The target is the ACB domain of bovine acyl-CoA-binding domain-containing protein 5.

Target sequence: HETRFEAAVKVIQSLPKNGSFQPTNEMMLKFYSFYKQATEGPCKLSKPGFWDPVGRYKWDAWSSLGDMTKEEAMIAYVEEMKKILETMPM

Starting minibinder sequence: MSEKLRRLYRELAEVIRLMREEVEKAKRTGRPDFRRLIELVERFRATADEAGENLRTPEEQRILNGLFATLFRTLRDFFLTLDEIEAAQ

The two are predicted to dock like this:
Amino acid sequence: HETRFEAAVKVIQSLPKNGSFQPTNEMMLKFYSFYKQATEGPCKLSKPGFWDPVGRYKWDAWSSLGDMTKEEAMIAYVEEMKKILETMPM
Amino acid sequence: MSEKLRRLYRELAEVIRLMREEVEKAKRTGRPDFRRLIELVERFRATADEAGENLRTPEEQRILNGLFATLFRTLRDFFLTLDEIEAAQ
Repeated sequence: HETRFEAAVKVIQSLPKNGSFQPTNEMMLKFYSFYKQATEGPCKLSKPGFWDPVGRYKWDAWSSLGDMTKEEAMIAYVEEMKKILETMPM
Repeated sequence: MSEKLRRLYRELAEVIRLMREEVEKAKRTGRPDFRRLIELVERFRATADEAGENLRTPEEQRILNGLFATLFRTLRDFFLTLDEIEAAQ
């Protein structure tokens, strides 16, 4: 699972910067949350203050994964990446 | 198109060809080579970033986008091959 996860992370990092091939902000947030869970485990940080709305959005996504294990998060990341590859425009 | 950009496009096409070979090897051997796949993805991105710095026209951007599309189809095939290998085990 770790090896598949590393490959998937590289694929996502290699996406072009133009909008044609970029996941939506919602999908990028999923990748962020699965990545954090896979590398650091369940969220242990306090929710950011109201002056940091982007930080709160990210915190909510990561925290919402609850007790998902690192292995489960690695699998979820790979599955989400596979969805992106199936739907990318030609 | 500049000579440099043309060379970079050829390099990108070569990386795709090499990645296609990895897909076929994985099908034949049942043993996907993730380290090689990661290396090829890294080469593609680095070369594509340099190509992006040399774009002058919308057509040149469209060619680069096509190379990315081909790469991602090849990656899709690699991960589908992984699924087939796991299902057979």

All structures and binding outcomes here are computational predictions, not measurements.

The first variant combines V41S and R76H. In the starting binder, Val41 rests against the target's Lys10, and Arg76 against its Leu85 and Glu86. Predicted affinity falls, so the starting design remains the parent sequence. No reliable bound structure emerges, though either shorter or more polar replacement may give up useful packing.

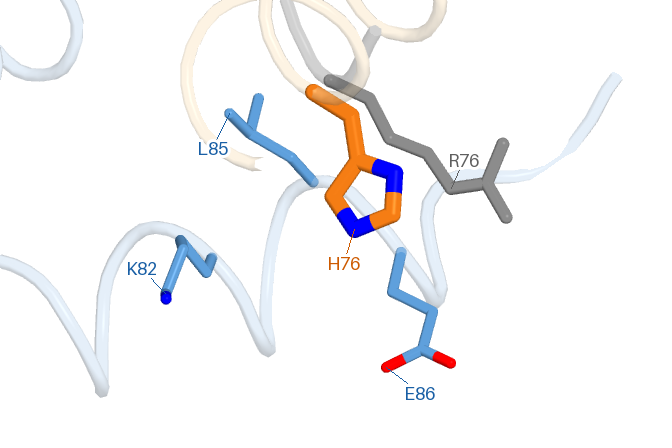
R76H near target Lys82, Leu85 and Glu86, with the old side chain gray, the new one orange and target residues blue. Dashes in these pictures mark polar contacts in a single prediction; the description keeps to bonds found in a majority of the models.

Next come E42Q and N65F. Glu42 forms a salt bridge with target Lys10, while Asn65 touches target Phe21. The pair is predicted to diminish binding slightly. Phe65 reaches target Ser20 and Met90, but neutral Gln42 only grazes target Ser14. The lost charge pairing may outweigh the new packing.

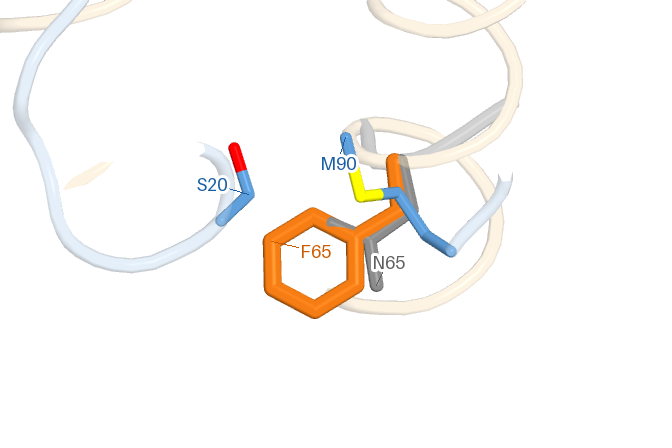
N65F beside target Ser20 and Met90, with the old binder overlaid on the new pose.

F72N replaces a ring nestled among target Leu15, Pro16, Leu85 and Met88, and L82W enlarges a residue touching target Arg4. Predicted affinity is about the same, and neither is kept. The binder shifts: Asn72 retains only Leu85, while Trp82 meets target Arg4 and Ala7. The tryptophan may offset the lost phenylalanine contacts.

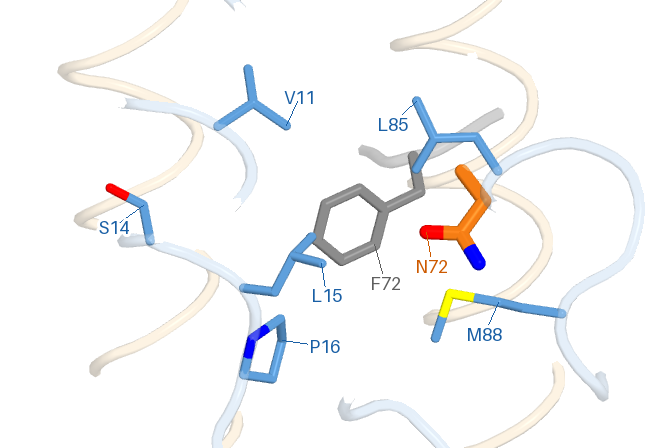
F72N among target Leu15, Pro16, Leu85 and Met88.

I38H and R73I alter an isoleucine lying against target Glu6, Ala7 and Lys10, and an arginine touching target Met90. Together they are predicted to diminish binding. The complex is too uncertain to interpret, but polar histidine may be a poor substitute for isoleucine's hydrophobic surface.

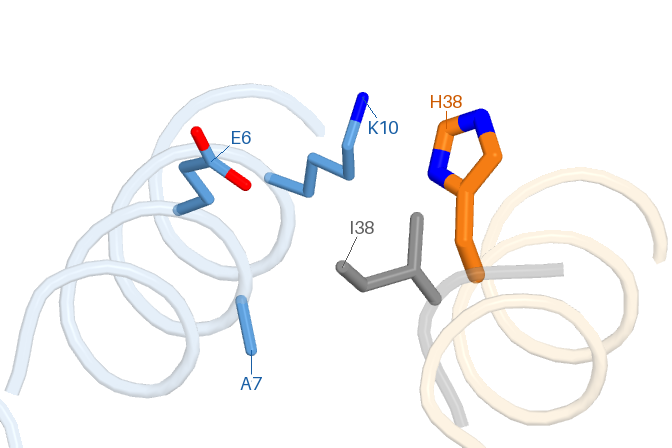
I38H beside target Glu6, Ala7 and Lys10.

Another variant pairs F34N with D83H. Phe34 covers target Thr3 and Arg4, and Asp83 forms salt bridges with target Arg4 and Lys82. Predicted affinity falls sharply. With no dependable pose to inspect, the cause could be the missing aromatic surface, the missing negative charge, or both.

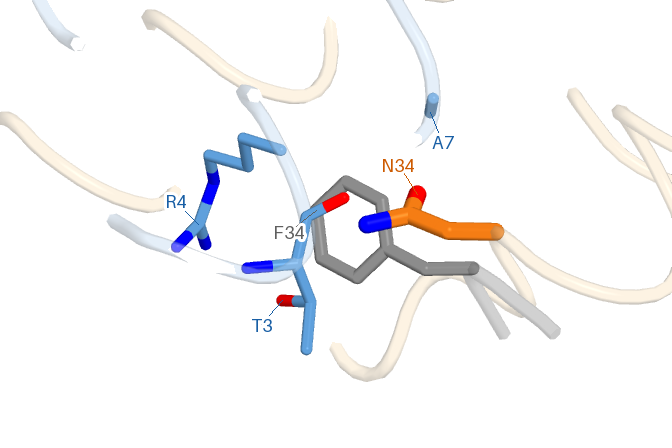
F34N beside target Thr3, Arg4 and Ala7.

D83E lengthens that same aspartate, while E86Q neutralizes the binder's Glu86, another salt-bridge partner of target Arg4. Predicted binding hardly changes, and the parent sequence stays. Glu83 still pairs with target Lys82, though near the like-charged target Glu79, and Gln86 only brushes Arg4. Binder Arg35 gains a bridge to target Glu6. The Arg4 bridges therefore seem replaceable.

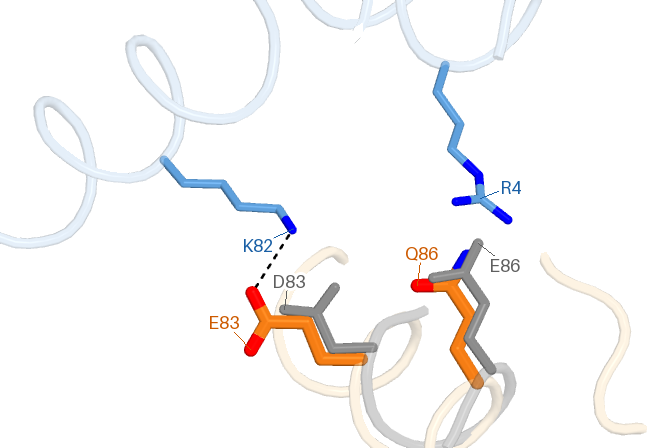
D83E and E86Q with target Arg4 and Lys82.

Q61R and A87R change a glutamine that skims target Asn18 and an alanine with no consistent target contact. Predicted affinity holds level, and neither carries forward. Arg61 just reaches target Ser20 and Arg87 finds no partner, which probably explains why the added charges do little.

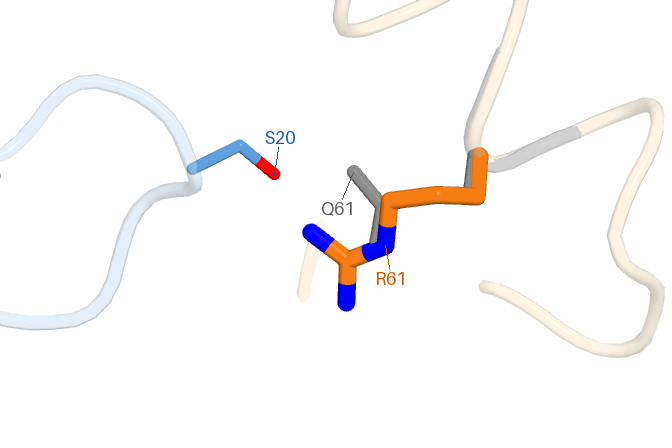
Q61R near target Ser20, with the old binder overlaid on the new pose.

R45K and L75V shorten two side chains: Arg45 on helix 2, touching target Ser14, and Leu75 on helix 3, touching target Val11. This variant is predicted to boost binding and becomes the parent sequence. Lys45 keeps Ser14, Val75 touches both Val11 and target Leu85, and binder Val41 now reaches Val11 too. Smaller residues may let the helices seat more snugly, even though Asp83 loses its bridge to target Arg4.

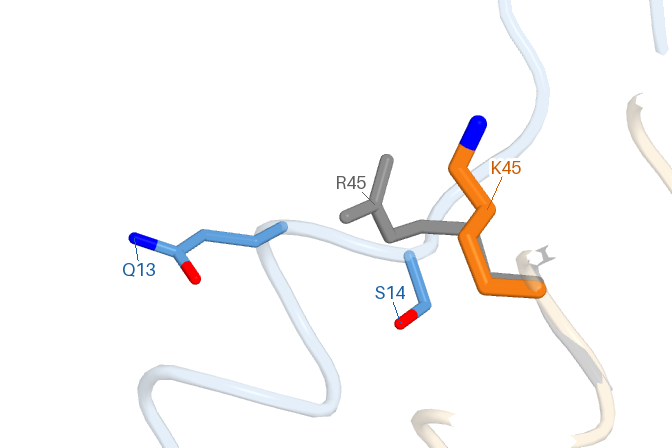
R45K beside target Gln13 and Ser14.

R73V and D83V put valines in place of Arg73, which touches target Met90, and Asp83, which pairs with target Lys82. Predicted affinity falls. Each valine touches the same neighbor as before, but the salt bridge is gone, and binder Phe72 trades target Val11, Leu85 and Met88 for Met90. Hydrophobic contact with Lys82 may not make up for charge pairing.

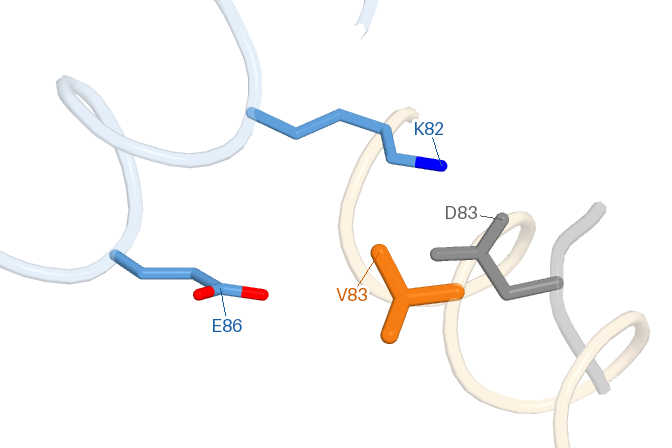
D83V beside target Lys82 and Glu86.

In the K45H and F68Q variant, the outgoing lysine touches target Ser14 and the phenylalanine lies against target Pro16. The result is a steep fall in predicted affinity. Both contacts persist, and His45 even adds a hydrogen bond to Ser14's backbone, so the contacts alone do not explain it. One possibility is that glutamine cannot match an aromatic ring's stacking against proline.

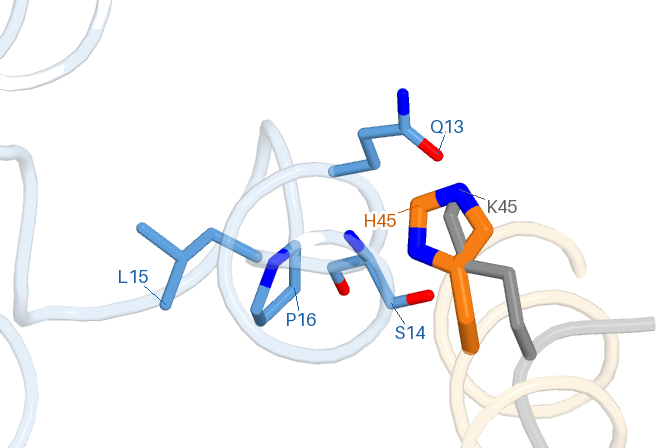
K45H near target Gln13, Ser14, Leu15 and Pro16.

V41I enlarges a valine touching target Lys10 and Val11, alongside Q61R at the fringe near target Asn18. Predicted binding is essentially unchanged, so both are set aside. Ile41 keeps only Lys10, and Arg61 still just skims Asn18. The extra bulk apparently finds nothing useful to fill.

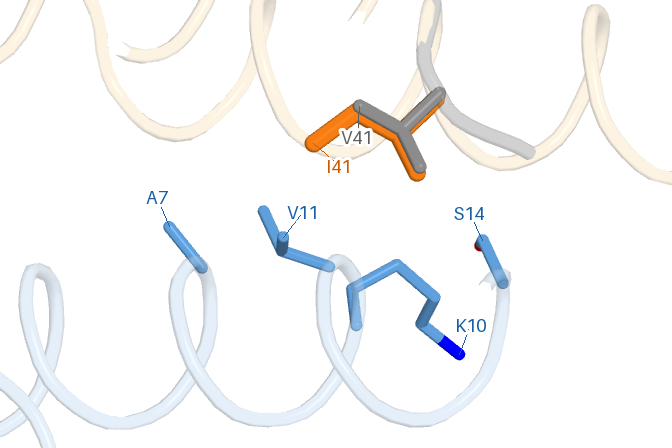
V41I among target Ala7, Lys10, Val11 and Ser14.

A46K and A69G replace two alanines, the first without a stable target contact and the second grazing target Met88 and Met90. Predicted affinity stays about level, and the parent sequence stands. Lys46 has no partner, and Gly69 only brushes target Phe21 and Met90, suggesting that both positions are peripheral.

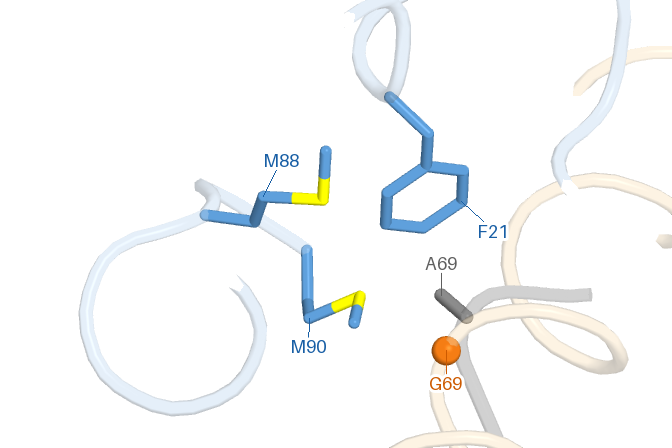
A69G near target Phe21, Met88 and Met90.

F68Y adds a hydroxyl to the ring against target Pro16, and L80R replaces a leucine that scarcely reaches target Glu86. Predicted affinity rises sharply, and both substitutions enter the parent sequence. Tyr68 stays on Pro16, while Arg80 forms a salt bridge with target Glu86. Gaining a charge pair while preserving aromatic packing is a plausible reason, although neither substitution is tested alone.

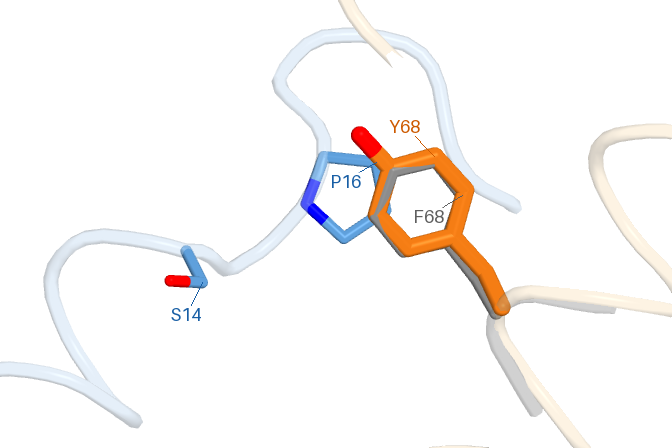
F68Y beside target Ser14 and Pro16.

V41I returns, now with V75A. Val41 contacts target Lys10 and Val11, and Val75 contacts target Val11 and Leu85. There is little change in predicted binding, and the valines are retained. Ile41 again holds only Lys10, while Ala75 keeps faint contact with its two neighbors. These sites seem to tolerate modest size changes among nonpolar residues.

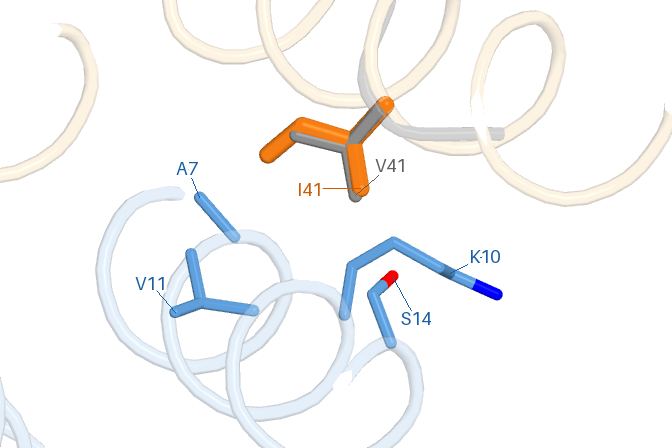
V41I with target Ala7, Lys10, Val11 and Ser14.

R35K and R76K exchange two arginines for lysines. Arg35 forms a salt bridge with target Glu6, and Arg76 lies along target Leu85 and Glu86. The variant is predicted to diminish binding greatly. Lys76 keeps both neighbors, but Lys35 loses steady contact with the target. Since charge is preserved, arginine's longer reach and broad, flat tip may matter at one or both sites.

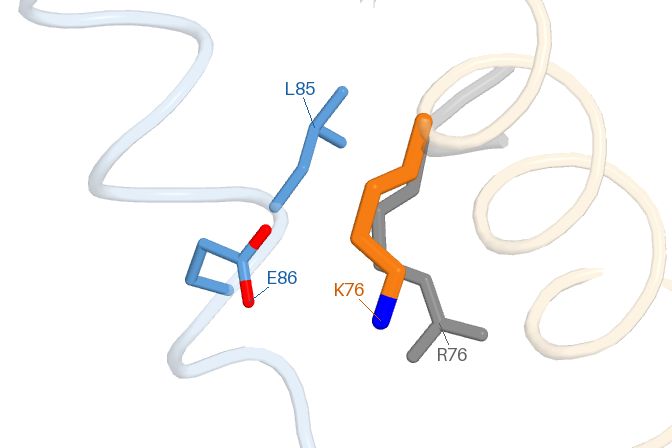
R76K beside target Leu85 and Glu86.

L71Y and L82A replace Leu71, which has no consistent target contact, and Leu82, which touches target Arg4. The substitutions are predicted to boost binding, and both are kept. Tyr71 rests against target Ser14 and hydrogen-bonds to it. Ala82 largely withdraws from Arg4, while binder Asp83 regains its bridge to that residue. The gain may reflect the new hydrogen bond, more room for Arg4, or both.

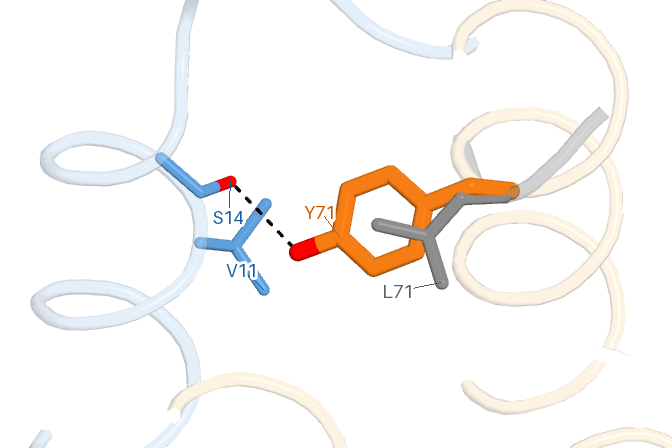
L71Y near target Val11 and Ser14.

This last variant is the best overall. It carries R45K, F68Y, L71Y, L75V, L80R and L82A, has a confidently modelled interface, and is predicted to bind far better than the start.

Final sequence: MSEKLRRLYRELAEVIRLMREEVEKAKRTGRPDFRRLIELVERFKATADEAGENLRTPEEQRILNGLYATYFRTVRDFFRTADEIEAAQ

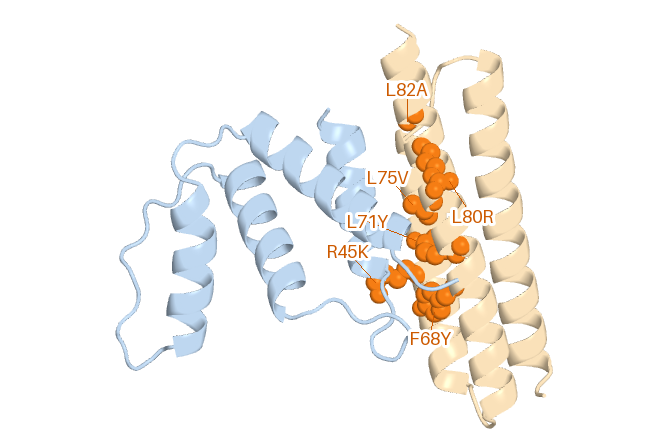
The final complex, with the target pale blue, the binder pale orange and side chains that differ from the start as orange spheres.

Against this target, the predictions favor a hydrophobic center bordered by charge pairs. On binder helix 3, that means an aromatic ring at 68 against target Pro16, a tyrosine at 71 reaching target Ser14, and a small nonpolar residue at 75 between target Val11 and Leu85. Binder Phe72 and Phe79 extend this surface, though a variant lacking Phe72 holds level when Trp82 is present. On helix 2, Phe34, Ile38 and a valine or isoleucine at 41 cover the target helix running from Thr3 to Val11.

Around that center, the favored designs pair binder Arg35 with target Glu6, binder Glu42 with target Lys10, binder Arg80 with target Glu86, and an acid at 83 with target Lys82. They also keep lysine at 45 and arginine at 76. Because substitutions come in pairs, individual roles remain inferences, but the predictions argue against polar replacements at 34, 38 and 41, losing the ring at 68, removing the acid at 83, and treating lysine as interchangeable with arginine at 35 and 76.